The target is the putative monooxygenase YcnE from Alphaproteobacteria.

Target sequence: MLIVTGTVEVSVEGVEKAAKAAQEMVAETVKEPGCLIYEFSQILGHANRFRVYEEWQDQAALEAHFSAPHMAAFQAVLGEVGVTSSDIYRVAGGEKQPLR

Starting antibody Fv, numbered sequentially along its heavy (H:) and light (L:) chains: VH: QVQLVQSGAEVKKPGSSVKVSCKASGYTFSDSAIHWVRQAPGQGLEWMGIIYVNVGVAYYNQRFKGRVTITADESTSTAYMELSSLRSEDTAVYYCARHKLGRYYIDYWGQGTLVTVSS VL: DIVMTQTPLSLSVTPGQPASISCRSSQSLLNFWIYGPLHWYLQKPGQSPQLLIYKVSNRASGVPDRFSGSGSGTDFTLKISRVEAEDVGVYYCMQNARSPHTFGQGTKLEIK

A model of the two together, with the target as the first chain:
């Protein structure tokens, strides 16, 4: 199981368009084989900053995601609105356990 | 040694279909994606689509609008590309090519399969 | 679709001289999920394409160090510091930053 998470910041003018594109991206991505979780969240107090949180079954599922048409469509919107910063990580290995 | 061995040349009539095979050896087939790329005579390379073998997911260049089907059979380590509703402009050499998971690029190509479409 | 434009489309080079091939994308290839999504392939006469340079600047196994790649964004270059007879063929750049993946038109290298 792979976790992909981090933050993406867009131009203030681009927030509404980016958020709509992110909703469409999520709707298509959750249909992909091997997608376990795929979420975008706006950061409280930072309307133009989004947290992405993804869980993928394995490397093959994640790489198939990179080749998807809805990924290309989402990337085009991000290019149009302007991404002002991003910091996205992959976490491999480990196991989810209850906190307590 | 990594090898991709494709099926032999074919001559087809307009309106028919062709299915090209690509047998992989020398590596773990499920640890890869297989691309299909064609080259019309005297022309450049055109990407047709990809299959991720382990998950069985295929994506296509929309230029082909559902005429292409890419599949893989893990038990025989063979990928297939089927192109339907053939036209004369589909005359080309069809290549399969490997992309090892984690590398994000094509590193090995098959020998190519000439498909000639003529009446 | 991202259009990849190569210049020149044809090169005639005296052995021992340098060669340079440009590849430009119609949109930035900057990708937050995939690093270096620009690759170079050589198709020698009568052969399948073969990997030459991956991820902009990395030579594939067995590729001589006279080949180098560079670039970012929309502009990429393949350089051959000293052309040899075995270098003849057609050079293609290829992007896998966005589906559909696309190739440049090719650059034919010939020896004078």
């Amino acid at each position: 199981m792979l976790i992909v998470t981090g933050t993406v910041e867009v131009s203030v003018e681009g927030v509404e368009k980016a958020a709509k594109a992110a909703q469409e991206m999520v709707a298509e991505t959750v249909k992909e084989p091997g997608c376990l979780i795929y979420e975008f969240s706006q950061i409280l107090g930072h309307a133009n900053r989004f947290r992405v949180y993804e869980e993928w079954q394995d490397q093959a599922a994640l790489e198939a995601h990179f080749s998807a048409p809805h990924m290309a469509a989402f990337q085009a919107v991000l290019g149009e609105v302007g991404v002002t910063s991003s910091d996205i990580y992959r976490v491999a290995g480990g196991e989810k356990q209850p906190l307590r | 040694q990594v090898q991709l061995v494709q099926s032999g040349a074919e001559v087809k009539k307009p309106g028919s279909s062709v299915k090209v095979s690509c047998k992989a050896s020398g590596y773990t087939f499920s640890d890869s994606a297989i691309h299909w790329v064609r080259q019309a005579p005297g022309q450049g390379l055109e990407w047709m689509g990809i299959i991720y073998v382990n998950v069985g997911v295929a994506y296509y260049n929309q230029r082909f609008k559902g005429r292409v089907t890419i599949t893989a059979d893990e038990s025989t380590s063979t990928a297939y590309m089927e192109l339907s509703s053939l036209r004369s402009e589909d005359t080309a050499v069809y290549y399969c090519a490997r992309h090892k998971l984690g590398r994000y690029y094509i590193d090995y190509w098959g020998q190519g399969t000439l498909v000639t479409v003529s009446s | 679709d991202i259009v990849m434009t190569q210049t020149p489309l044809s090169l005639s080079v005296t052995p021992g001289q340098p060669a340079s091939i440009s590849c430009r994308s119609s949109q930035s290839l900057l990708n937050f999920w995939i690093y270096g999504p620009l690759h170079w392939y050589l198709q020698k006469p009568g052969q399948s394409p073969q990997l030459l340079i991956y991820k902009v600047s990395n030579r594939a196994s067995g590729v001589p160090d006279r080949f180098s790649g560079s670039g970012s964004g929309t502009d990429f270059t393949l350089k051959i510091s000293r052309v040899e007879a075995e270098d003849v063929g057609v050079y293609y750049c290829m992007q896998n930053a966005r589906s559909p993946h696309t190739f440049g038109q090719g650059t034919k290298l010939e020896i004078k």

All structures and binding changes here are computed by a model that scores predicted interfaces, not measured.

## Mutant 1

What follows from changing H:Val55 to Leu, where the valine rests against target Ala60 and Ala61?

Predicted affinity is higher, and this mutant becomes the current lead. Leucine touches the same alanines, while H:Asn54 eases away from target Ala60 and H:Val57 from Ala64. The longer nonpolar side chain may fit this helical surface better.

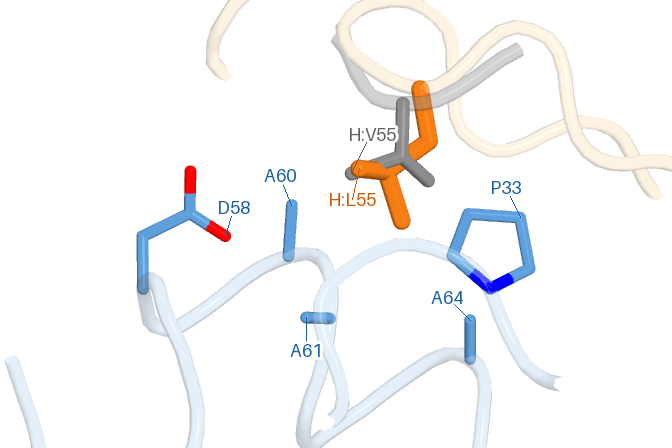
H:Val55 to Leu, with the old side chain gray, the new one orange and target residues, including Ala60 and Ala61, blue. Each close-up shows one of several predicted models, with close polar atoms joined by dashes; the description keeps to bonds found in a majority of the models.

## Mutant 2

How do H:Tyr52 to Leu and L:Trp33 to Phe fare together? The tyrosine lies against target Glu63, Ala64 and Ser67, hydrogen-bonding to Ser67 and the Glu63 backbone. The tryptophan contacts target Phe66, Met71, Phe74 and Gln75.

The pair ranks far lower, and the model cannot place the antibody reliably. Both substitutions remove bulk and a hydrogen-bond donor, so either could be responsible.

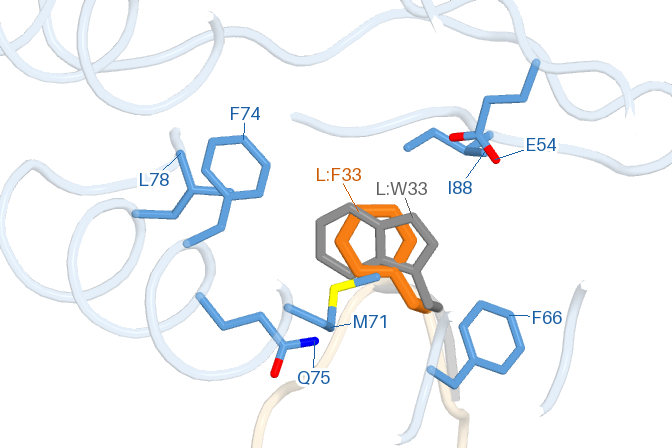
L:Trp33 to Phe among target Phe66, Met71, Phe74 and Gln75.

## Mutant 3

H:Asn54 only grazes target Asp58 and Ala60, while L:Phe32 leans on target Val83 and Ser86. What comes of H:Asn54 to Ser with L:Phe32 to Pro?

The modelled interface improves greatly, and both substitutions are carried forward. Serine skims target Ala60, and proline keeps the Ser86 contact. Neighbouring L:Trp33 gains target Phe40 and loses Met71. Proline may shape the loop so that the tryptophan seats better, though its effect cannot be separated from the serine's.

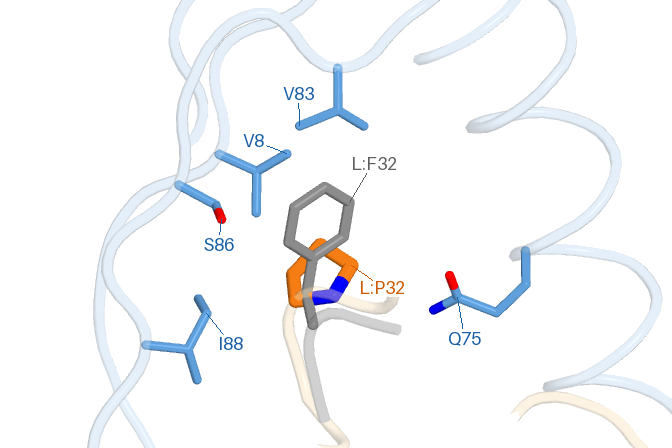
L:Phe32 to Pro beside target Val83 and Ser86.

## Mutant 4

What does H:Tyr52 to Pro do, given the tyrosine's hydrogen bonds to target Ser67 and the Glu63 backbone?

This mutant is inferior to the current lead by the score. The antibody sits differently, with proline against target Ala72. Losing the aromatic ring and its hydroxyl probably removes support for the earlier arrangement.

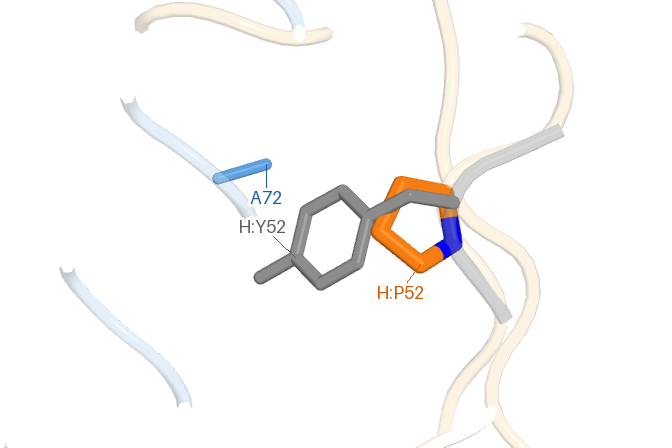
H:Tyr52 to Pro near target Ala72, with the current lead overlaid on the mutant's pose.

## Mutant 5

L:Trp33 now nestles among target Val8, Phe40, Phe74 and Leu78 and hydrogen-bonds to Glu54. What is the effect of L:Trp33 to Phe alone?

Predicted affinity is much lower. Phenylalanine touches target Met71, Phe74, Gln75 and Leu78, and its backbone hydrogen-bonds to Gln75, but it misses the strand residues Val8, Phe40 and Glu54. L:Pro32 and L:Arg98 also lose contacts. The pocket seems to need the reach of tryptophan and the NH of its ring.

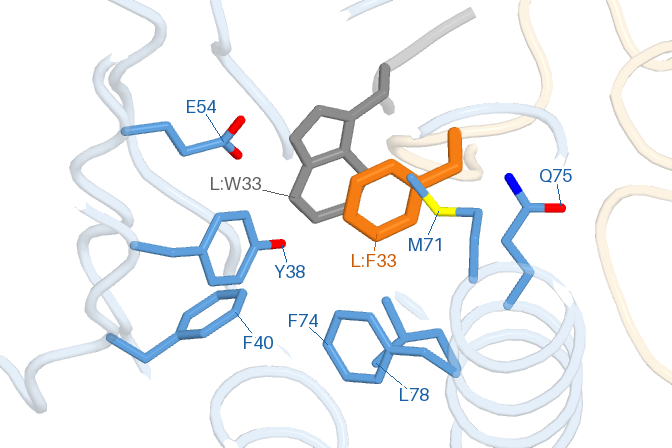
L:Trp33 to Phe with target Phe40, Glu54, Phe74 and Leu78.

## Mutant 6

The backbone of H:Gly102 hydrogen-bonds to target Glu63. Where does H:Gly102 to Pro rank?

It ranks lower than the current lead. Proline contacts target Gln59 and L:Trp33 picks up Ile88, but the bond to Glu63 is gone. Proline has no backbone NH to offer a carboxylate, which is the likely cost.

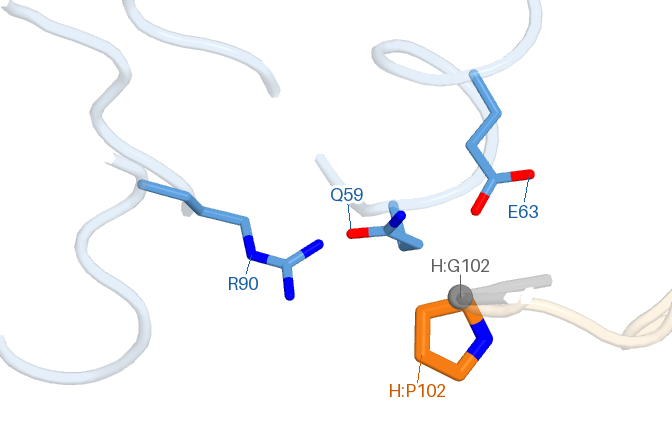
H:Gly102 to Pro near target Gln59, Glu63 and Arg90.

## Mutant 7

What happens with L:Ser99 to Val, where the serine just brushes target Ser67 and Ala72?

The modelled interface deteriorates sharply. The antibody adopts another pose, in which valine meets target Gly79 and Glu80 and forms a backbone-to-backbone hydrogen bond with Gly79. The serine's faint contacts do not explain so large a loss.

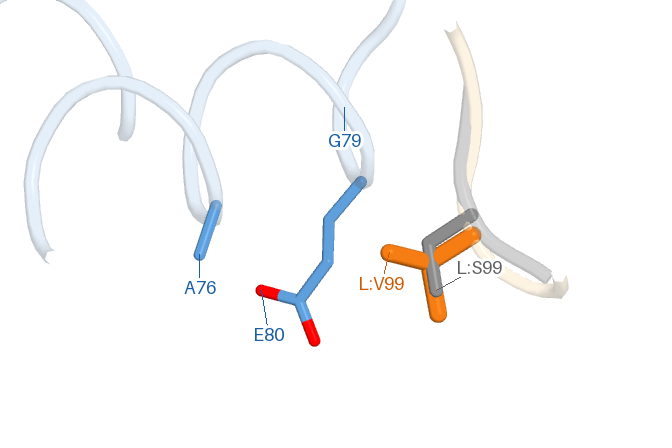
L:Ser99 to Val near target Gly79 and Glu80, with the current lead overlaid on the mutant's pose.

## Mutant 8

H:Arg103 hardly reaches target Glu63, and L:Pro32 sits against target Ser86. How does H:Arg103 to Glu with L:Pro32 to Ile compare?

Predicted affinity is essentially unchanged, and the current lead stays. Glutamate remains at the fringe of target Glu63, isoleucine touches Val8 as well as Ser86, and L:Trp33 regains Met71. Both positions appear tolerant, unless opposing effects cancel.

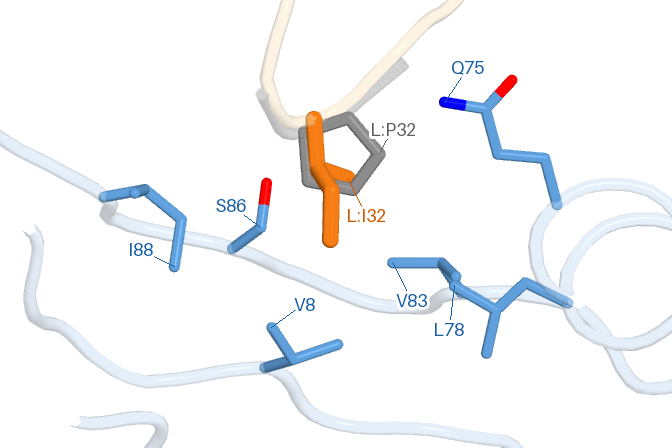
L:Pro32 to Ile beside target Val8 and Ser86.

## Mutant 9

H:Tyr59 spreads over target Ala64, Ser67, Ala68 and Pro69. What results from H:Tyr59 to His?

By the score, the mutant is far inferior, and no dependable pose emerges. The smaller, more polar histidine probably cannot cover this patch of small side chains as tyrosine does.

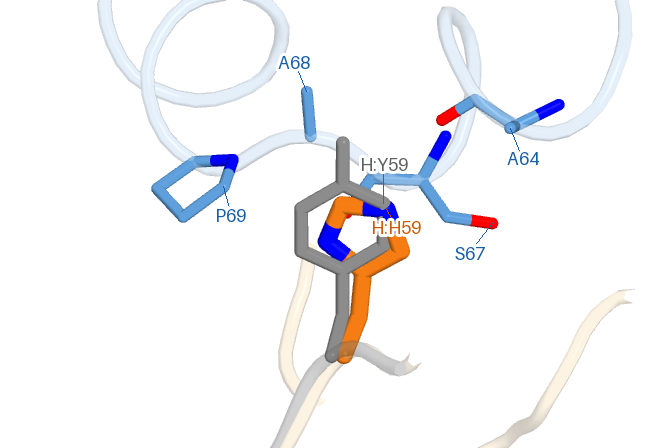
H:Tyr59 to His, placed in the current lead's pose, by target Ala64, Ser67, Ala68 and Pro69.

## Mutant 10

What is predicted for H:Leu101 to Ile with L:Asn31 to Arg? The leucine contacts target Ala60, while the asparagine only skims target Gln75.

The combination ranks lower. Isoleucine spans target Gln59, Ala60 and Glu63, and arginine lies against Gln75. Meanwhile L:Trp33 gains target Ile88 and L:Ile34 loses Phe66. The bulky arginine may disturb its light-chain loop, but neither substitution is tested alone.

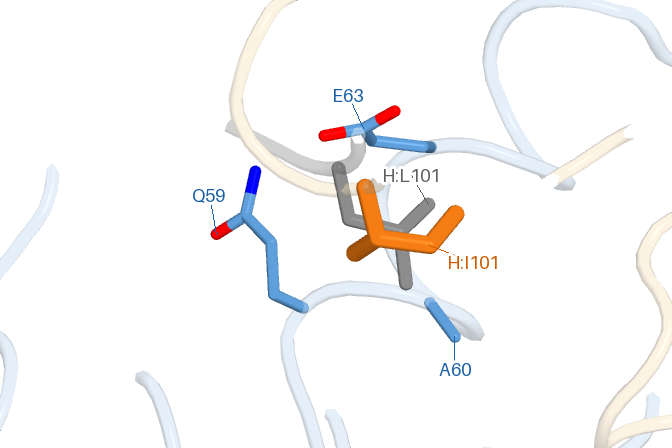
H:Leu101 to Ile with target Gln59, Ala60 and Glu63.

## Mutant 11

H:Tyr104 rests on target Glu63 and Phe66 and hydrogen-bonds to Ser67. How does H:Tyr104 to Val fare?

Predicted affinity is far lower. The pose shifts, leaving valine in only glancing contact with target Gln75. A short side chain without a hydroxyl presumably can neither reach Phe66 nor replace the bond to Ser67.

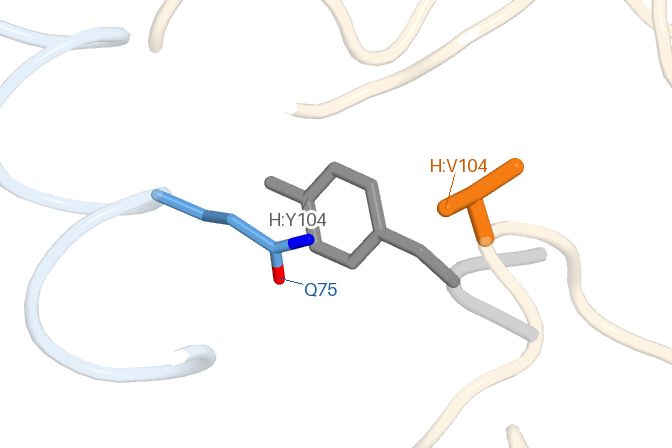
H:Tyr104 to Val near target Gln75, with the current lead overlaid on the mutant's pose.

## Mutant 12

What about H:Tyr52 to Met with H:Gly102 to Ser? Both original residues hydrogen-bond to target Glu63, and the tyrosine also bonds to Ser67.

The modelled interface deteriorates severely, and the antibody's placement becomes uncertain. Methionine lacks the tyrosine's ring and hydroxyl, while serine may strain a turn suited to glycine. Their shares of the loss are unknown.

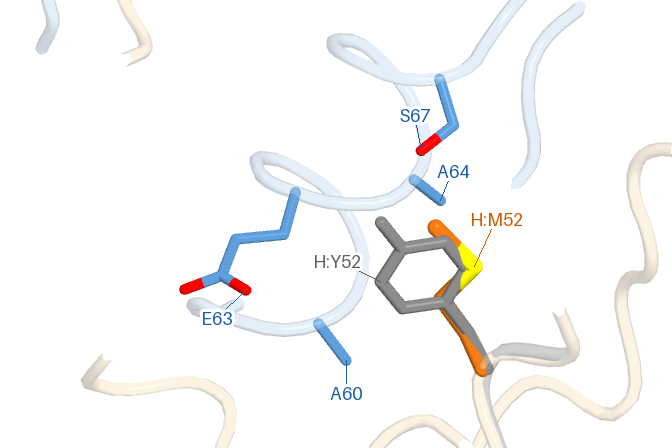
H:Tyr52 to Met, placed in the current lead's pose, by target Glu63, Ala64 and Ser67.

## Mutant 13

L:Asn31 grazes target Gln75, and L:Trp33 occupies the target pocket of Val8, Phe40, Phe74 and Leu78, bonding to Glu54. Where does L:Asn31 to Gln with L:Trp33 to Lys rank?

It ranks much lower, with no trustworthy pose. Putting a charged, flexible lysine into a largely nonpolar pocket is the likelier cause, given the sensitivity seen in mutant 5, although the glutamine may contribute.

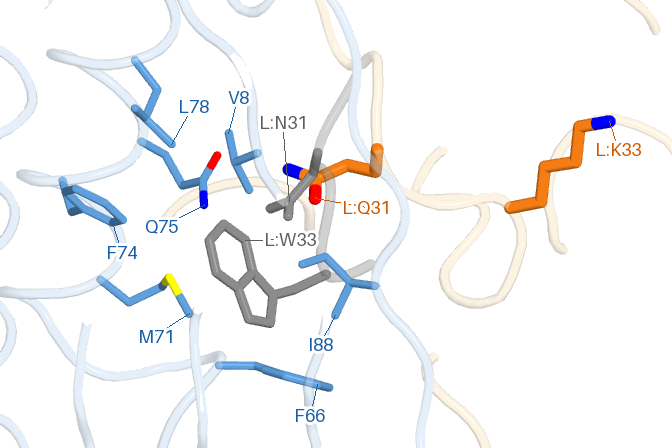
L:Asn31 to Gln and L:Trp33 to Lys, placed in the current lead's pose, near target Val8, Phe74, Gln75 and Leu78.

## Mutant 14

L:Arg98 lies along target Ala72 and Ala76. What does L:Arg98 to Gln do?

The result is markedly inferior by the score. Glutamine retains target Ala72 but loses Ala76, suggesting that arginine's length helps it span this turn of helix.

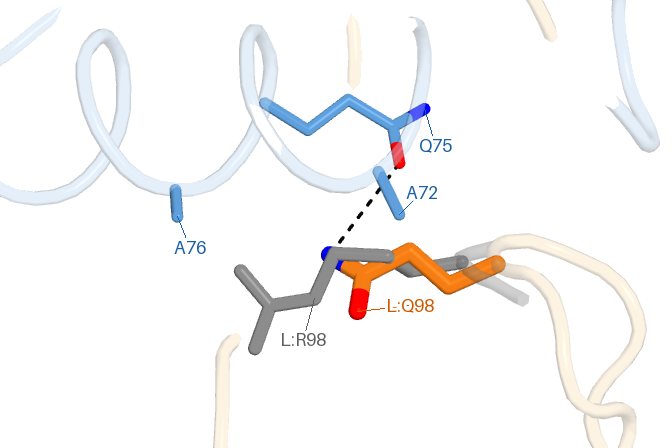
L:Arg98 to Gln with target Ala72, Gln75 and Ala76.

## Mutant 15

How do H:Ser54 to Tyr and L:Arg98 to Tyr perform? The serine scarcely meets target Ala60, whereas the arginine covers target Ala72 and Ala76.

Together they give much lower predicted affinity. H:Tyr54 only brushes target Gln57 and Asp58, L:Tyr98 trades both alanines for Gln75, and L:Trp33 adds Met71. Losing the arginine's contacts plausibly matters, as in mutant 14, but the other substitution could also be costly.

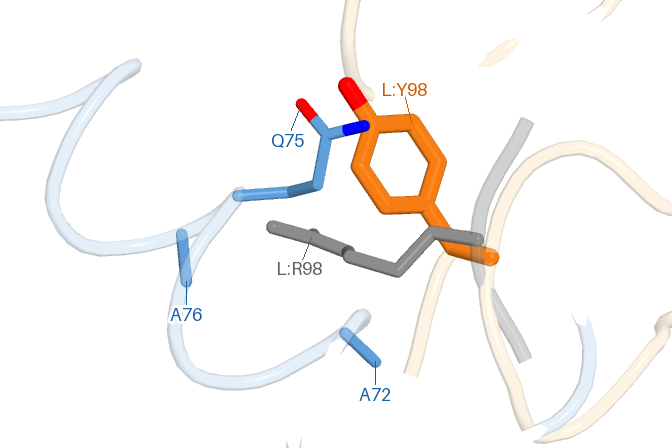
L:Arg98 to Tyr beside target Ala72, Gln75 and Ala76.

## Mutant 16

What follows from L:Arg98 to Lys, which keeps a positive charge at the position touching target Ala72 and Ala76?

This mutant ranks far lower, and the model settles on no reliable arrangement. Charge alone appears insufficient. Arginine's reach and flat guanidinium group may provide a fit that lysine, glutamine and tyrosine cannot.

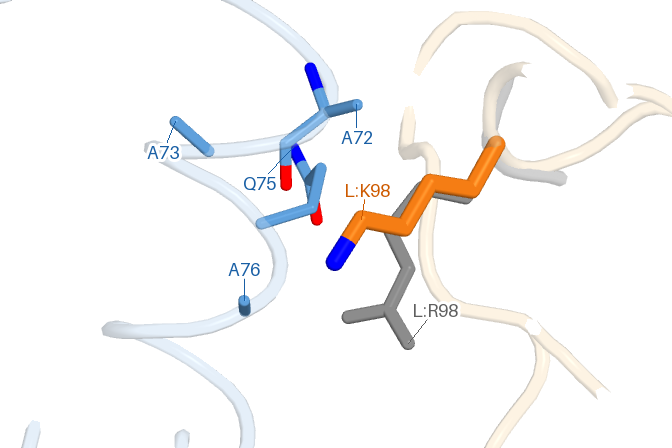
L:Arg98 to Lys, placed in the current lead's pose, by target Ala72 and Ala76.

## Mutant 17

What comes of H:Tyr52 to His with H:Leu101 to Ile? The tyrosine contacts target Glu63, Ala64 and Ser67, bonding to Ser67 and the Glu63 backbone, and the leucine touches target Ala60.

The mutant is superior by the score and becomes the current lead. Histidine keeps the packing and the Ser67 bond, though not the backbone bond. Isoleucine covers target Gln59, Ala60 and Glu63, while H:Leu55 loses Ala60 and H:Tyr59 loses Ala64.

A compact, hydrogen-bonding ring may work well alongside the isoleucine's broader packing. Isoleucine makes the same contacts in the lower-ranking mutant 10, however, so neither substitution earns sole credit.

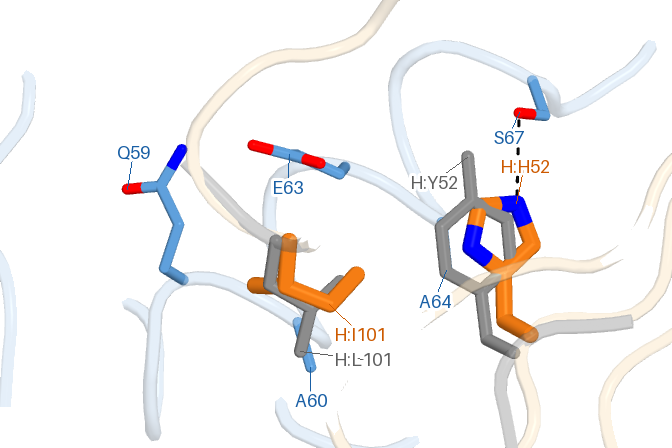
H:Tyr52 to His and H:Leu101 to Ile with target Gln59, Ala60, Glu63, Ala64 and Ser67.

## Mutant 18

H:Ile101 sits against target Gln59, Ala60 and Glu63, while L:Ser99 lightly touches target Ser67 and Ala72. How does H:Ile101 to Met with L:Ser99 to Arg compare?

The modelled interface deteriorates greatly, leaving no convincing pose. Methionine may pack less snugly than a branched residue, or the light-chain site may need a small one, as mutant 7 suggests. The two effects cannot be separated.

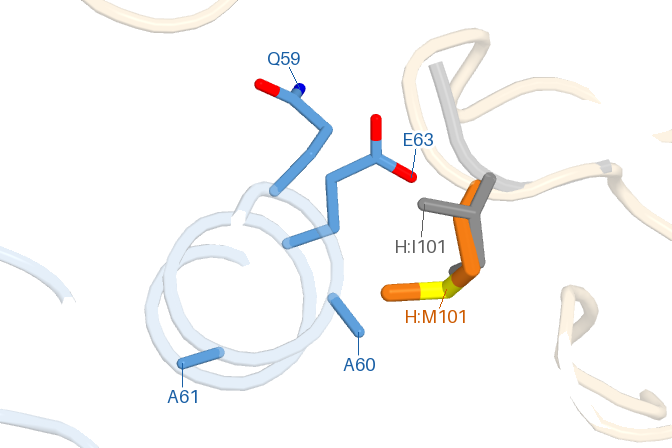
H:Ile101 to Met, placed in the current lead's pose, by target Gln59, Ala60 and Glu63.

## What this target wants

The best design overall is mutant 17, with far higher predicted affinity than the start. It carries H:Tyr52 to His, H:Asn54 to Ser, H:Val55 to Leu, H:Leu101 to Ile and L:Phe32 to Pro.

Final sequence: VH: QVQLVQSGAEVKKPGSSVKVSCKASGYTFSDSAIHWVRQAPGQGLEWMGIIHVSLGVAYYNQRFKGRVTITADESTSTAYMELSSLRSEDTAVYYCARHKIGRYYIDYWGQGTLVTVSS VL: DIVMTQTPLSLSVTPGQPASISCRSSQSLLNPWIYGPLHWYLQKPGQSPQLLIYKVSNRASGVPDRFSGSGSGTDFTLKISRVEAEDVGVYYCMQNARSPHTFGQGTKLEIK

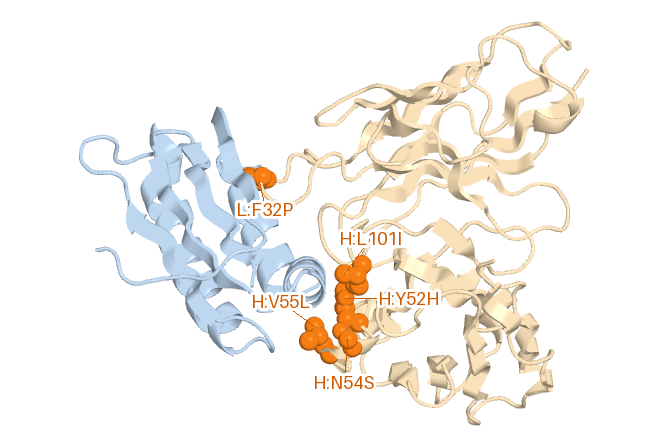
The whole final complex, with the target pale blue, the binder pale orange and side chains that differ from the start as orange spheres.

In the light chain, the predictions favor L:Trp33, which fills the nonpolar target pocket of Val8, Phe40, Val52, Phe74 and Leu78 while bonding to Glu54, and L:Arg98, which stretches across target Ala72 and Ala76. Proline or isoleucine appears suitable at L:32.

The heavy chain holds the target's helical surface around Glu63 and Ser67. Here the predictions favor a hydrogen-bonding ring, histidine or tyrosine, at H:52, and tyrosines at H:59 and H:104. Branched nonpolar residues suit H:55 and H:101, over target Ala61 and Ala60, while H:His99 and the backbone of H:Gly102 supply hydrogen bonds to target Glu63.

The predictions argue against shrinking L:Trp33, H:Tyr59 or H:Tyr104, replacing L:Arg98 even with lysine, putting proline at H:52 or H:102, and enlarging L:Ser99.